The target is the mRNA interferase HigB from Shigella flexneri.

Target sequence: MHLITQKALKDAAEKYPQHKTELVALGNTIAKGYFKKPESLKAVFPSLDNFKYLDKHYVFNVGGNELRVVAMVFFESQKCYIREVMTHKEYDFFTAVHRTKGKK

Starting minibinder sequence: SAPKKATDIINFARNAIKQGKKRGSLPIKDDLKYIKYDMEDKGIALEIALKKDPGSKEVKRLMRTIKKLDPIVLKYLKKHAAAEAAKKKLNQ

Predicted structure:
Amino acid sequence: MHLITQKALKDAAEKYPQHKTELVALGNTIAKGYFKKPESLKAVFPSLDNFKYLDKHYVFNVGGNELRVVAMVFFESQKCYIREVMTHKEYDFFTAVHRTKGKK
Amino acid sequence: SAPKKATDIINFARNAIKQGKKRGSLPIKDDLKYIKYDMEDKGIALEIALKKDPGSKEVKRLMRTIKKLDPIVLKYLKKHAAAEAAKKKLNQ
């Protein structure tokens, strides 16, 4: 899958060096794989979830529950856009904001 | 979420237009949707920054970035919609 905005993962790996190995592995696994549909991606990343409030958005857990990686994924074109790498607290705020504004 | 550099998203948008021109086509629709979502997040960040300090450098930066991105996203998403409608009409 074409991984776009790799800079977000690289910046996160520098900011959270304790999670660097997992962040790099996440990026490499997405980039090297072909994922026909959401279930194919979830088979490799069992904690994968939909982001309820934005179409085509998915959430990966990194460092157990410490980090959330929000990505926009286009399975037909095999493109993955890394949107944000957030702490759990930042992700709760992101969710709350999009619950009220992203639904339109 | 941590704010992205305004230059990064503007450069991404310019590259998407440039690559489209090299192919003789519109910017890829998926790239435009990514830019649109990033612009919407910056709009949310702008609302928060306005409540905190309307005269801040962050407000000025966010407003400038949105002002640059908005016409790009609008123009090319409209062109994609028109092209898709025309293609669908030909296939009827």

All structures and outcomes here are computed predictions, and none has been tested by experiment.

## Candidate 1: positions 41 to 43

Swapping D41W, K42R and G43Y into the binder's second helix is predicted to be advantageous. D41 forms a salt bridge with target R83 and a hydrogen bond with H98, but sits near the like-charged E84. W41 instead lies against target F93, F94, V97 and H98, while binder K4 gains contacts along target I82 to E84. R42 and Y43 make no lasting contact, so covering a largely hydrophobic patch is a plausible explanation, though the swaps are not separated. All three carry forward.

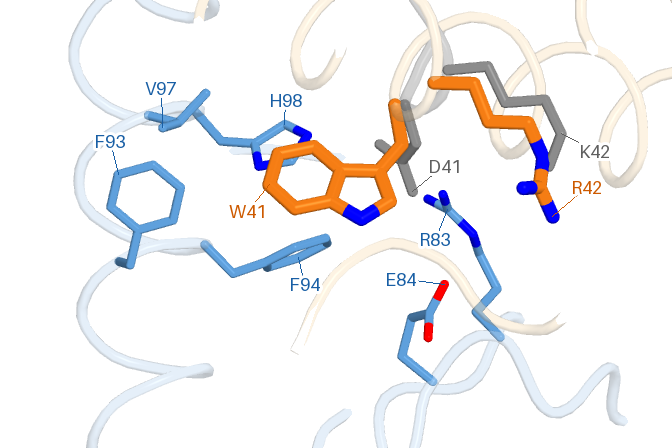
D41W and K42R near target R83, E84, F94 and H98, with old side chains gray, new ones orange and target residues blue. Throughout, dashed lines are the polar contacts of just the one model drawn; the text follows the consensus of the predictions, so the two can differ.

## Candidate 2: positions 17, 33, 34 and 41

With I17L, K33E, Y34F and W41L, the binder ranks far worse than the best design so far. It has no reliable placement on the target, so new contacts cannot be read. The swaps disturb K33's salt bridge to target D55, Y34's seat on target M72, Y81 and R83, and W41's broad packing, while I17 has no regular partner. Any combination could be responsible.

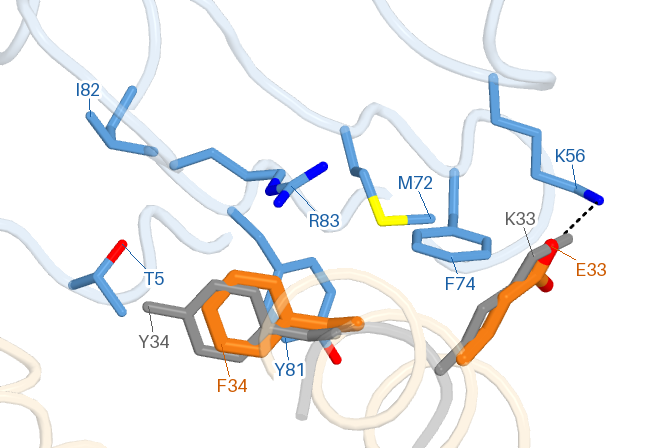
Y34F and K33E with target K56, M72, F74, Y81 and R83.

## Candidate 3: positions 3, 12 and 34

The set P3R, F12W and Y34W comes out behind in the prediction. Both larger rings shift their contacts: W12 keeps target I4 but trades Y81 for H2 and T5, and W34 leaves target M72 for I4. R3 finds no partner, and binder K4 loses its bond to target I82. The extra bulk may fit poorly around target Y81.

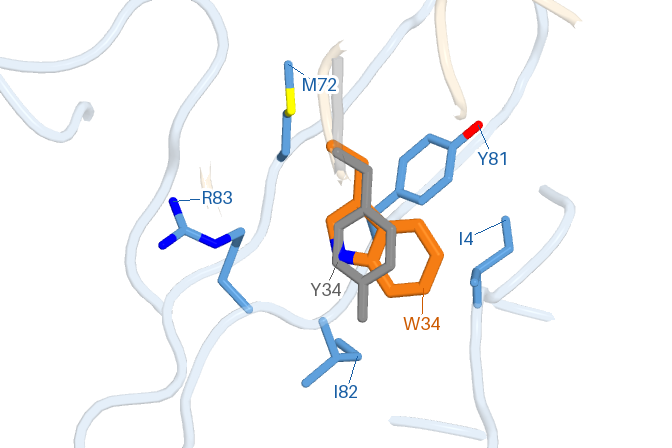
Y34W among target I4, M72, Y81 and R83.

## Candidate 4: positions 1, 30, 33 and 41

Together, S1N, D30Y, K33D and W41F are expected to hurt badly. The binder's position becomes uncertain, leaving only the old contacts to reason from. S1 and D30 hydrogen-bond to target E90 and S77 respectively, and K33 pairs with target D55. Aspartate at 33 might repel that acid, and phenylalanine offers less surface than W41, but neither effect is isolated.

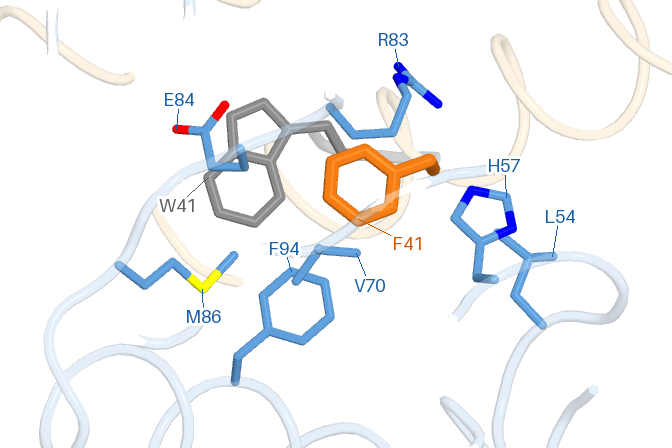
W41F with target L54, H57, R83, E84 and F94, the old binder laid onto the new pose.

## Candidate 5: positions 23, 34 and 37

The swaps R23K, Y34F and Y37E rank far worse. Binder Y37 spreads across target L54, H57, M72 and R83. E37 retains only the M72 packing and a backbone hydrogen bond with R83, though it adds a salt bridge to target K101. F34 loses target M72, and position 23 stays out of contact. In this setting, the new charge pair may not repay the lost packing.

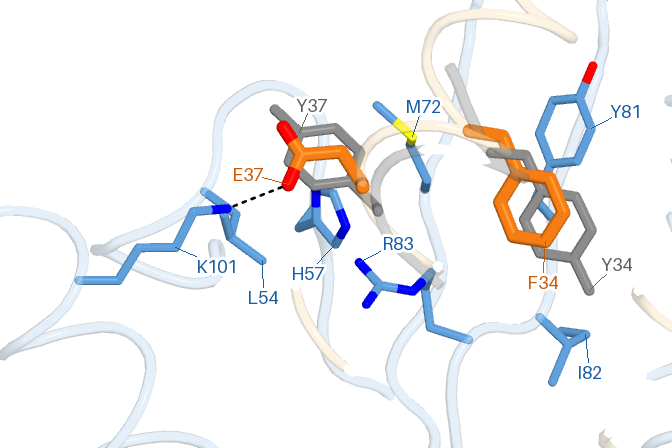
Y37E and Y34F with target L54, H57, M72, R83 and K101.

## Candidate 6: positions 4, 33 and 83

Combining K4E, K33E and A83I is predicted to be tolerated, with no gain to carry forward. E4 gives up K4's hydrogen bonds along target I82 to E84. E33 changes salt-bridge partner from target D55 to K56, showing that this loop offers a partner for either charge. I83 makes no contact. New salt bridges from binder K5 and D30 to target D11 and K79 may offset the losses.

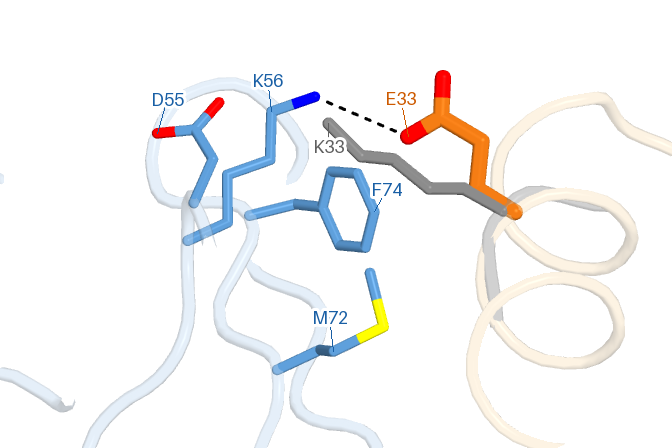
K33E beside target D55, K56, M72 and F74.

## Candidate 7: positions 1, 30 and 31

A binder carrying S1H, D30W and D31I falls far behind in the prediction, and no dependable complex emerges. In the best design so far, D30 hydrogen-bonds to target S77, D31 to target Y81, and S1 to target E90. Replacing both small acids with bulky hydrophobic groups plausibly removes polar contacts that help position the second helix.

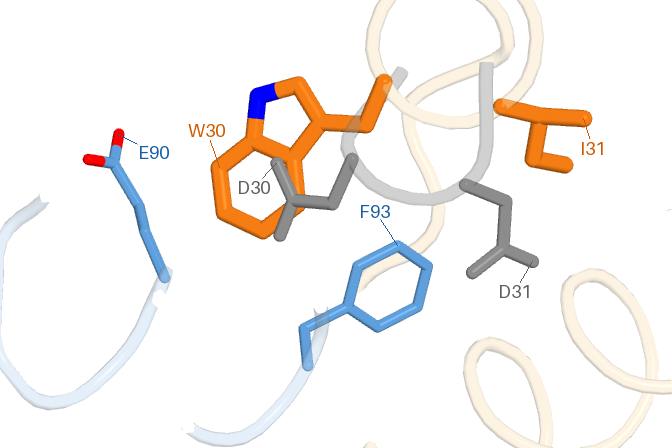
D30W and D31I with target E90 and F93, the old binder laid onto the new pose.

## Candidate 8: position 30

On its own, D30H is predicted to be damaging. Like aspartate, histidine rests against target F74 and Y81 and hydrogen-bonds to S77, so the local contacts do not explain the result. The differences lie at the binder's N-terminus, where S1 releases target E90, and K4 leaves target I82 and R83 and approaches the like-charged K15.

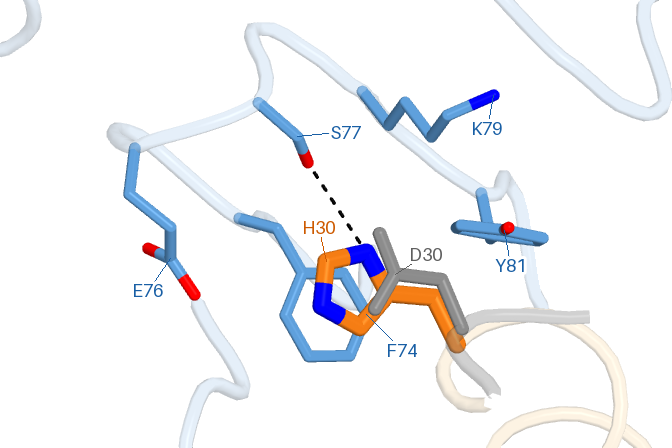
D30H with target F74, S77, K79 and Y81.

## Candidate 9: positions 4, 34 and 37

K4E joins Y34F and Y37E, and the result ranks far worse. Again E37 loses the tyrosine's packing against target L54, H57 and R83, and F34 loses target M72. E4 now sits near the acidic target residues D11 and E14, and binder D8 loses its salt bridge to target K7. Thinner packing and charge repulsion could both contribute.

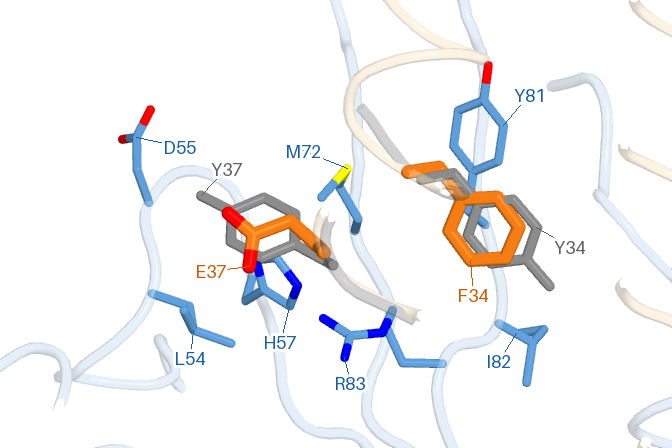
Y37E and Y34F near target L54, H57, M72, Y81 and R83.

## Candidate 10: position 45

The single swap A45M is expected to hurt severely. A45 has no persistent target contact, yet with methionine the binder cannot be placed with confidence. The contacts offer no explanation. Perhaps the longer side chain disturbs how the binder's own helices pack together.

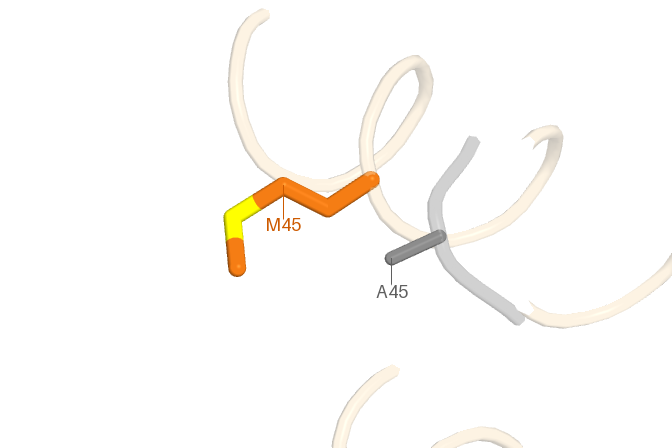
A45M, with no target residue close enough to be drawn.

## Candidate 11: positions 12, 30, 33 and 34

Making F12Y, D30M, K33F and Y34V at once is predicted to be strongly damaging. The resulting complex is too uncertain to interpret. The swaps remove the groups that bond to target S77 and D55 and alter the ring beside target I4. Valine is also short and favors helices poorly, so it probably cannot replace Y34 against target M72, Y81 and R83.

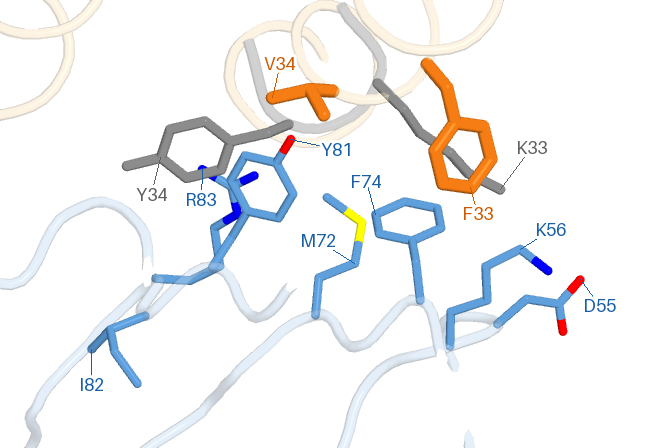
K33F and Y34V with target D55, M72, F74, Y81 and R83.

## Candidate 12: positions 4, 29, 33 and 82

The prediction puts K4E, K29A, K33E and A82K far behind. E4 exchanges the bonds along target I82 to E84 for one to T5. E33 pairs with target K56 but lies near the like-charged D55, and binder D31, Y34 and Y37 each lose contact with part of the target. Since K4E and K33E are tolerated in candidate 6, A29 or K82 may act indirectly, although neither engages the target.

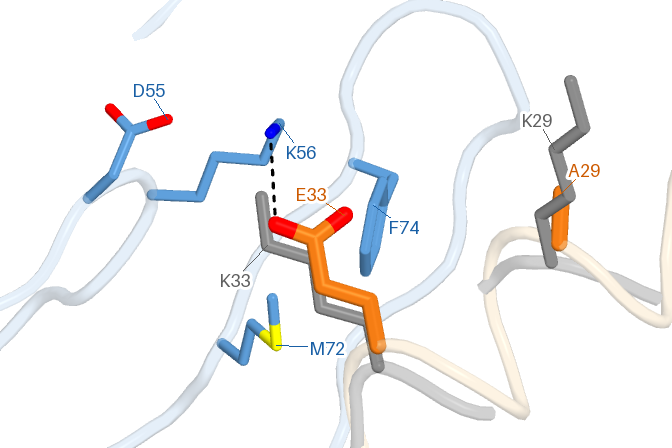
K33E and K29A with target D55, K56, M72 and F74.

## Candidate 13: positions 33, 37, 38 and 83

The combination K33E, Y37E, D38E and A83I ranks better and becomes the best design so far. E33 forms a salt bridge with target K56 and stays against F74. E37 keeps target H57, M72 and the backbone bond with R83. One carbon longer than aspartate, E38 reaches target R83 for packing and a salt bridge, though it remains near E84. Binder W41 gains a hydrogen bond to target E84, while I83 on the binder stays out of contact.

Y37E also appears in candidates 5 and 9, which rank far worse, so its effect seems to depend on the accompanying swaps. Retaining target H57 and pairing with nearby positive charges may make the difference.

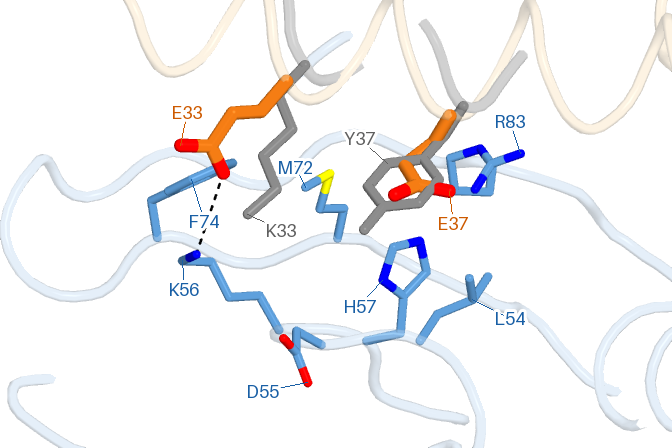
Y37E and K33E with target K56, H57, M72, F74 and R83.

## Candidate 14: position 2

A2H is expected to help slightly, and it carries forward. Alanine at this loop position has no steady partner, and histidine only grazes target E84. So faint a contact does little to explain the small gain.

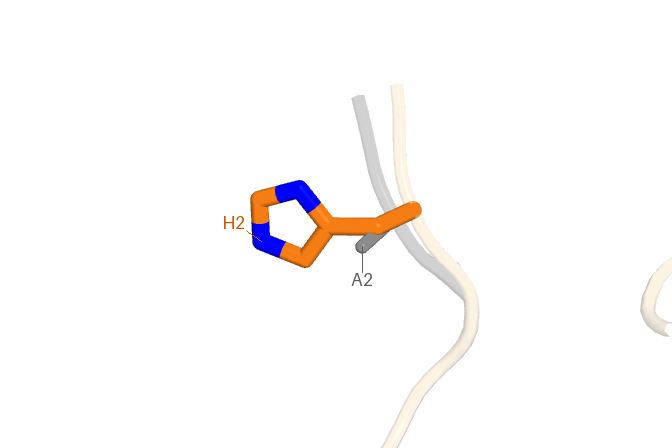
A2H, with no target residue near enough to be shown.

## Candidate 15: position 64

With R64K, the ranking is essentially unchanged, and the swap is not kept. It preserves a positive charge on the third helix, where neither side chain engages the target. Small shifts elsewhere, such as binder F12 meeting target Y81 and binder I44 leaving target H98, bring no net benefit.

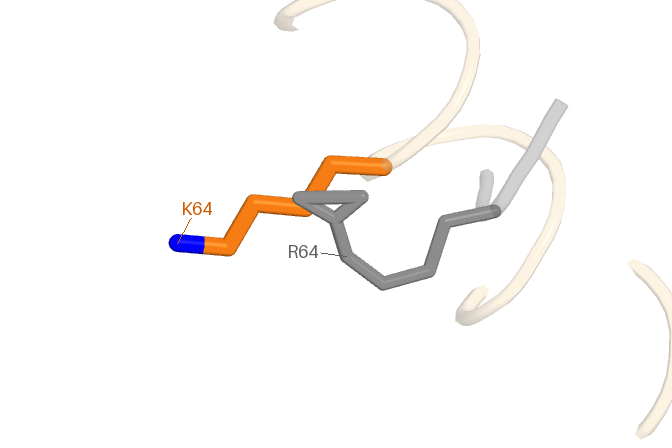
R64K, with no target residue within drawing range.

## Candidate 16: positions 2, 3, 38 and 41

The swaps H2A, P3L, E38D and W41G come out about level in the prediction and are not adopted. A2 and L3 have no stable contacts, and D38 keeps the salt bridge to target R83. G41 merely brushes R83, giving up the packing against target E84, F94, V97 and H98. New salt bridges from binder K4 and K5 to target D11 and E84 may compensate, but the contacts do not fully explain this tolerance. Tryptophan is evidently dispensable in this setting.

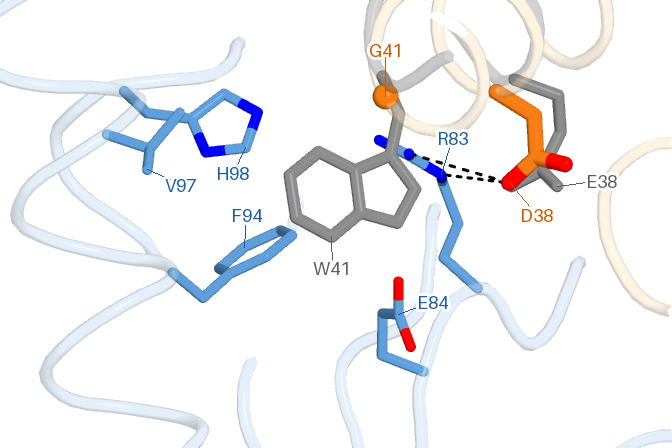
W41G and E38D with target R83, E84, F94, V97 and H98.

## Candidate 17: position 34

Tried alone, Y34F is predicted to be tolerated without improving matters, so tyrosine stays. Both rings lie against target Y81 and R83, suggesting that the hydroxyl adds little. This cautions against blaming Y34F alone for candidates 2, 5 and 9, although their backgrounds differ.

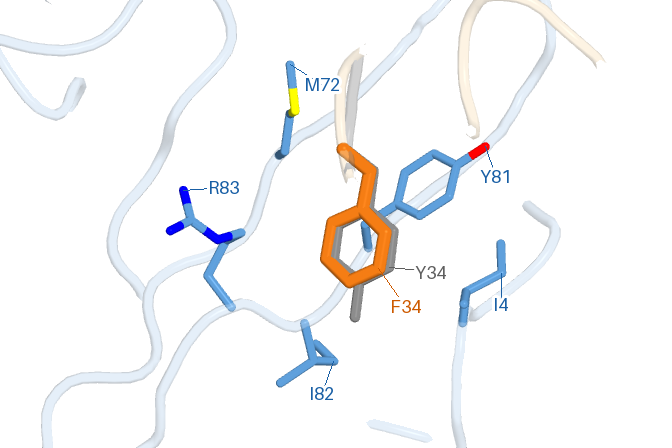
Y34F beside target I4, M72, Y81 and R83.

## Candidate 18: positions 30, 33 and 44

A design with D30Y, E33I and I44Q ranks about the same and is set aside. Y30 keeps the packing around target F74, K79 and Y81 and hydrogen-bonds to E76 instead of S77. I33 trades the salt bridge with target K56 for hydrophobic contact with M72. Q44 holds target V97 and K101 but loses H98. Added packing may balance what is lost.

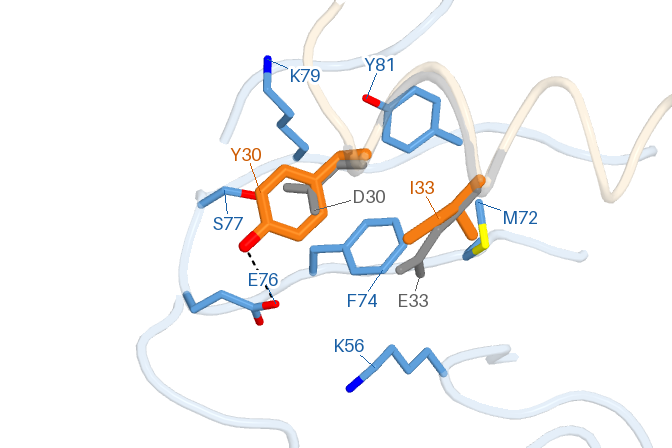
D30Y and E33I with target K56, M72, F74, E76, S77 and Y81.

## Candidate 19: positions 30, 34 and 44

Introducing D30V, Y34I and I44E is predicted to be highly damaging, and no trustworthy arrangement on the target results. Valine cannot make D30's side-chain hydrogen bond to target S77, and isoleucine lacks the ring that meets target Y81 and R83. Glutamate puts a charge where I44 rests against target V97, H98 and K101. Each could contribute.

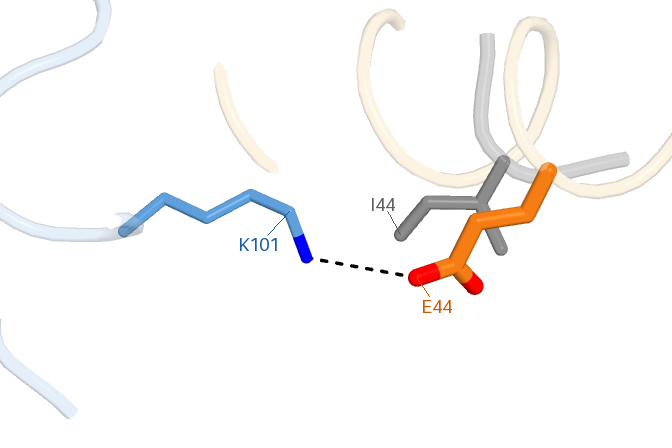
I44E with target K101, the old binder laid onto the new pose.

## The resulting design

Candidate 14 is the best overall and ranks far better than the start, with a confidently predicted interface. It carries A2H, K33E, Y37E, D38E, D41W, K42R, G43Y and A83I.

Final sequence: SHPKKATDIINFARNAIKQGKKRGSLPIKDDLEYIKEEMEWRYIALEIALKKDPGSKEVKRLMRTIKKLDPIVLKYLKKHAAIEAAKKKLNQ

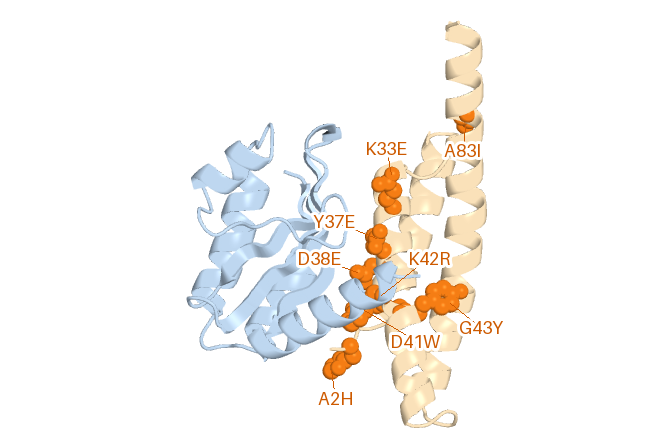
The whole final complex, with the target pale blue, the binder pale orange and side chains that differ from the start as orange spheres.

## What HigB wants from a binder

The predictions favor a second helix that combines packing with well-placed acids. At one end, binder D30 and D31 hydrogen-bond to target S77 and Y81, and tyrosine or phenylalanine at 34 covers target Y81 and R83. Acids at 33 and 38 pair with target K56 and R83, while position 37 packs against target H57 and M72, as tyrosine or, in suitable company, glutamate. Tyrosine at 30 with isoleucine at 33 is tolerated in one combination.

Further along, binder W41, I44 and I48 cover the target helix from F93 to K101, although glycine at 41 and glutamine at 44 are each tolerated alongside other swaps. Outside this helix, binder K4 bonds along target I82 to E84, D8 pairs with target K7, and F12 rests on target I4.

The clearest things to avoid are methionine at 45 and histidine at 30, each predicted to hurt on its own. With less certainty, because the swaps come in groups, the predictions also disfavor tryptophan or branched aliphatic residues at 34, and hydrophobic replacements for both D30 and D31 together.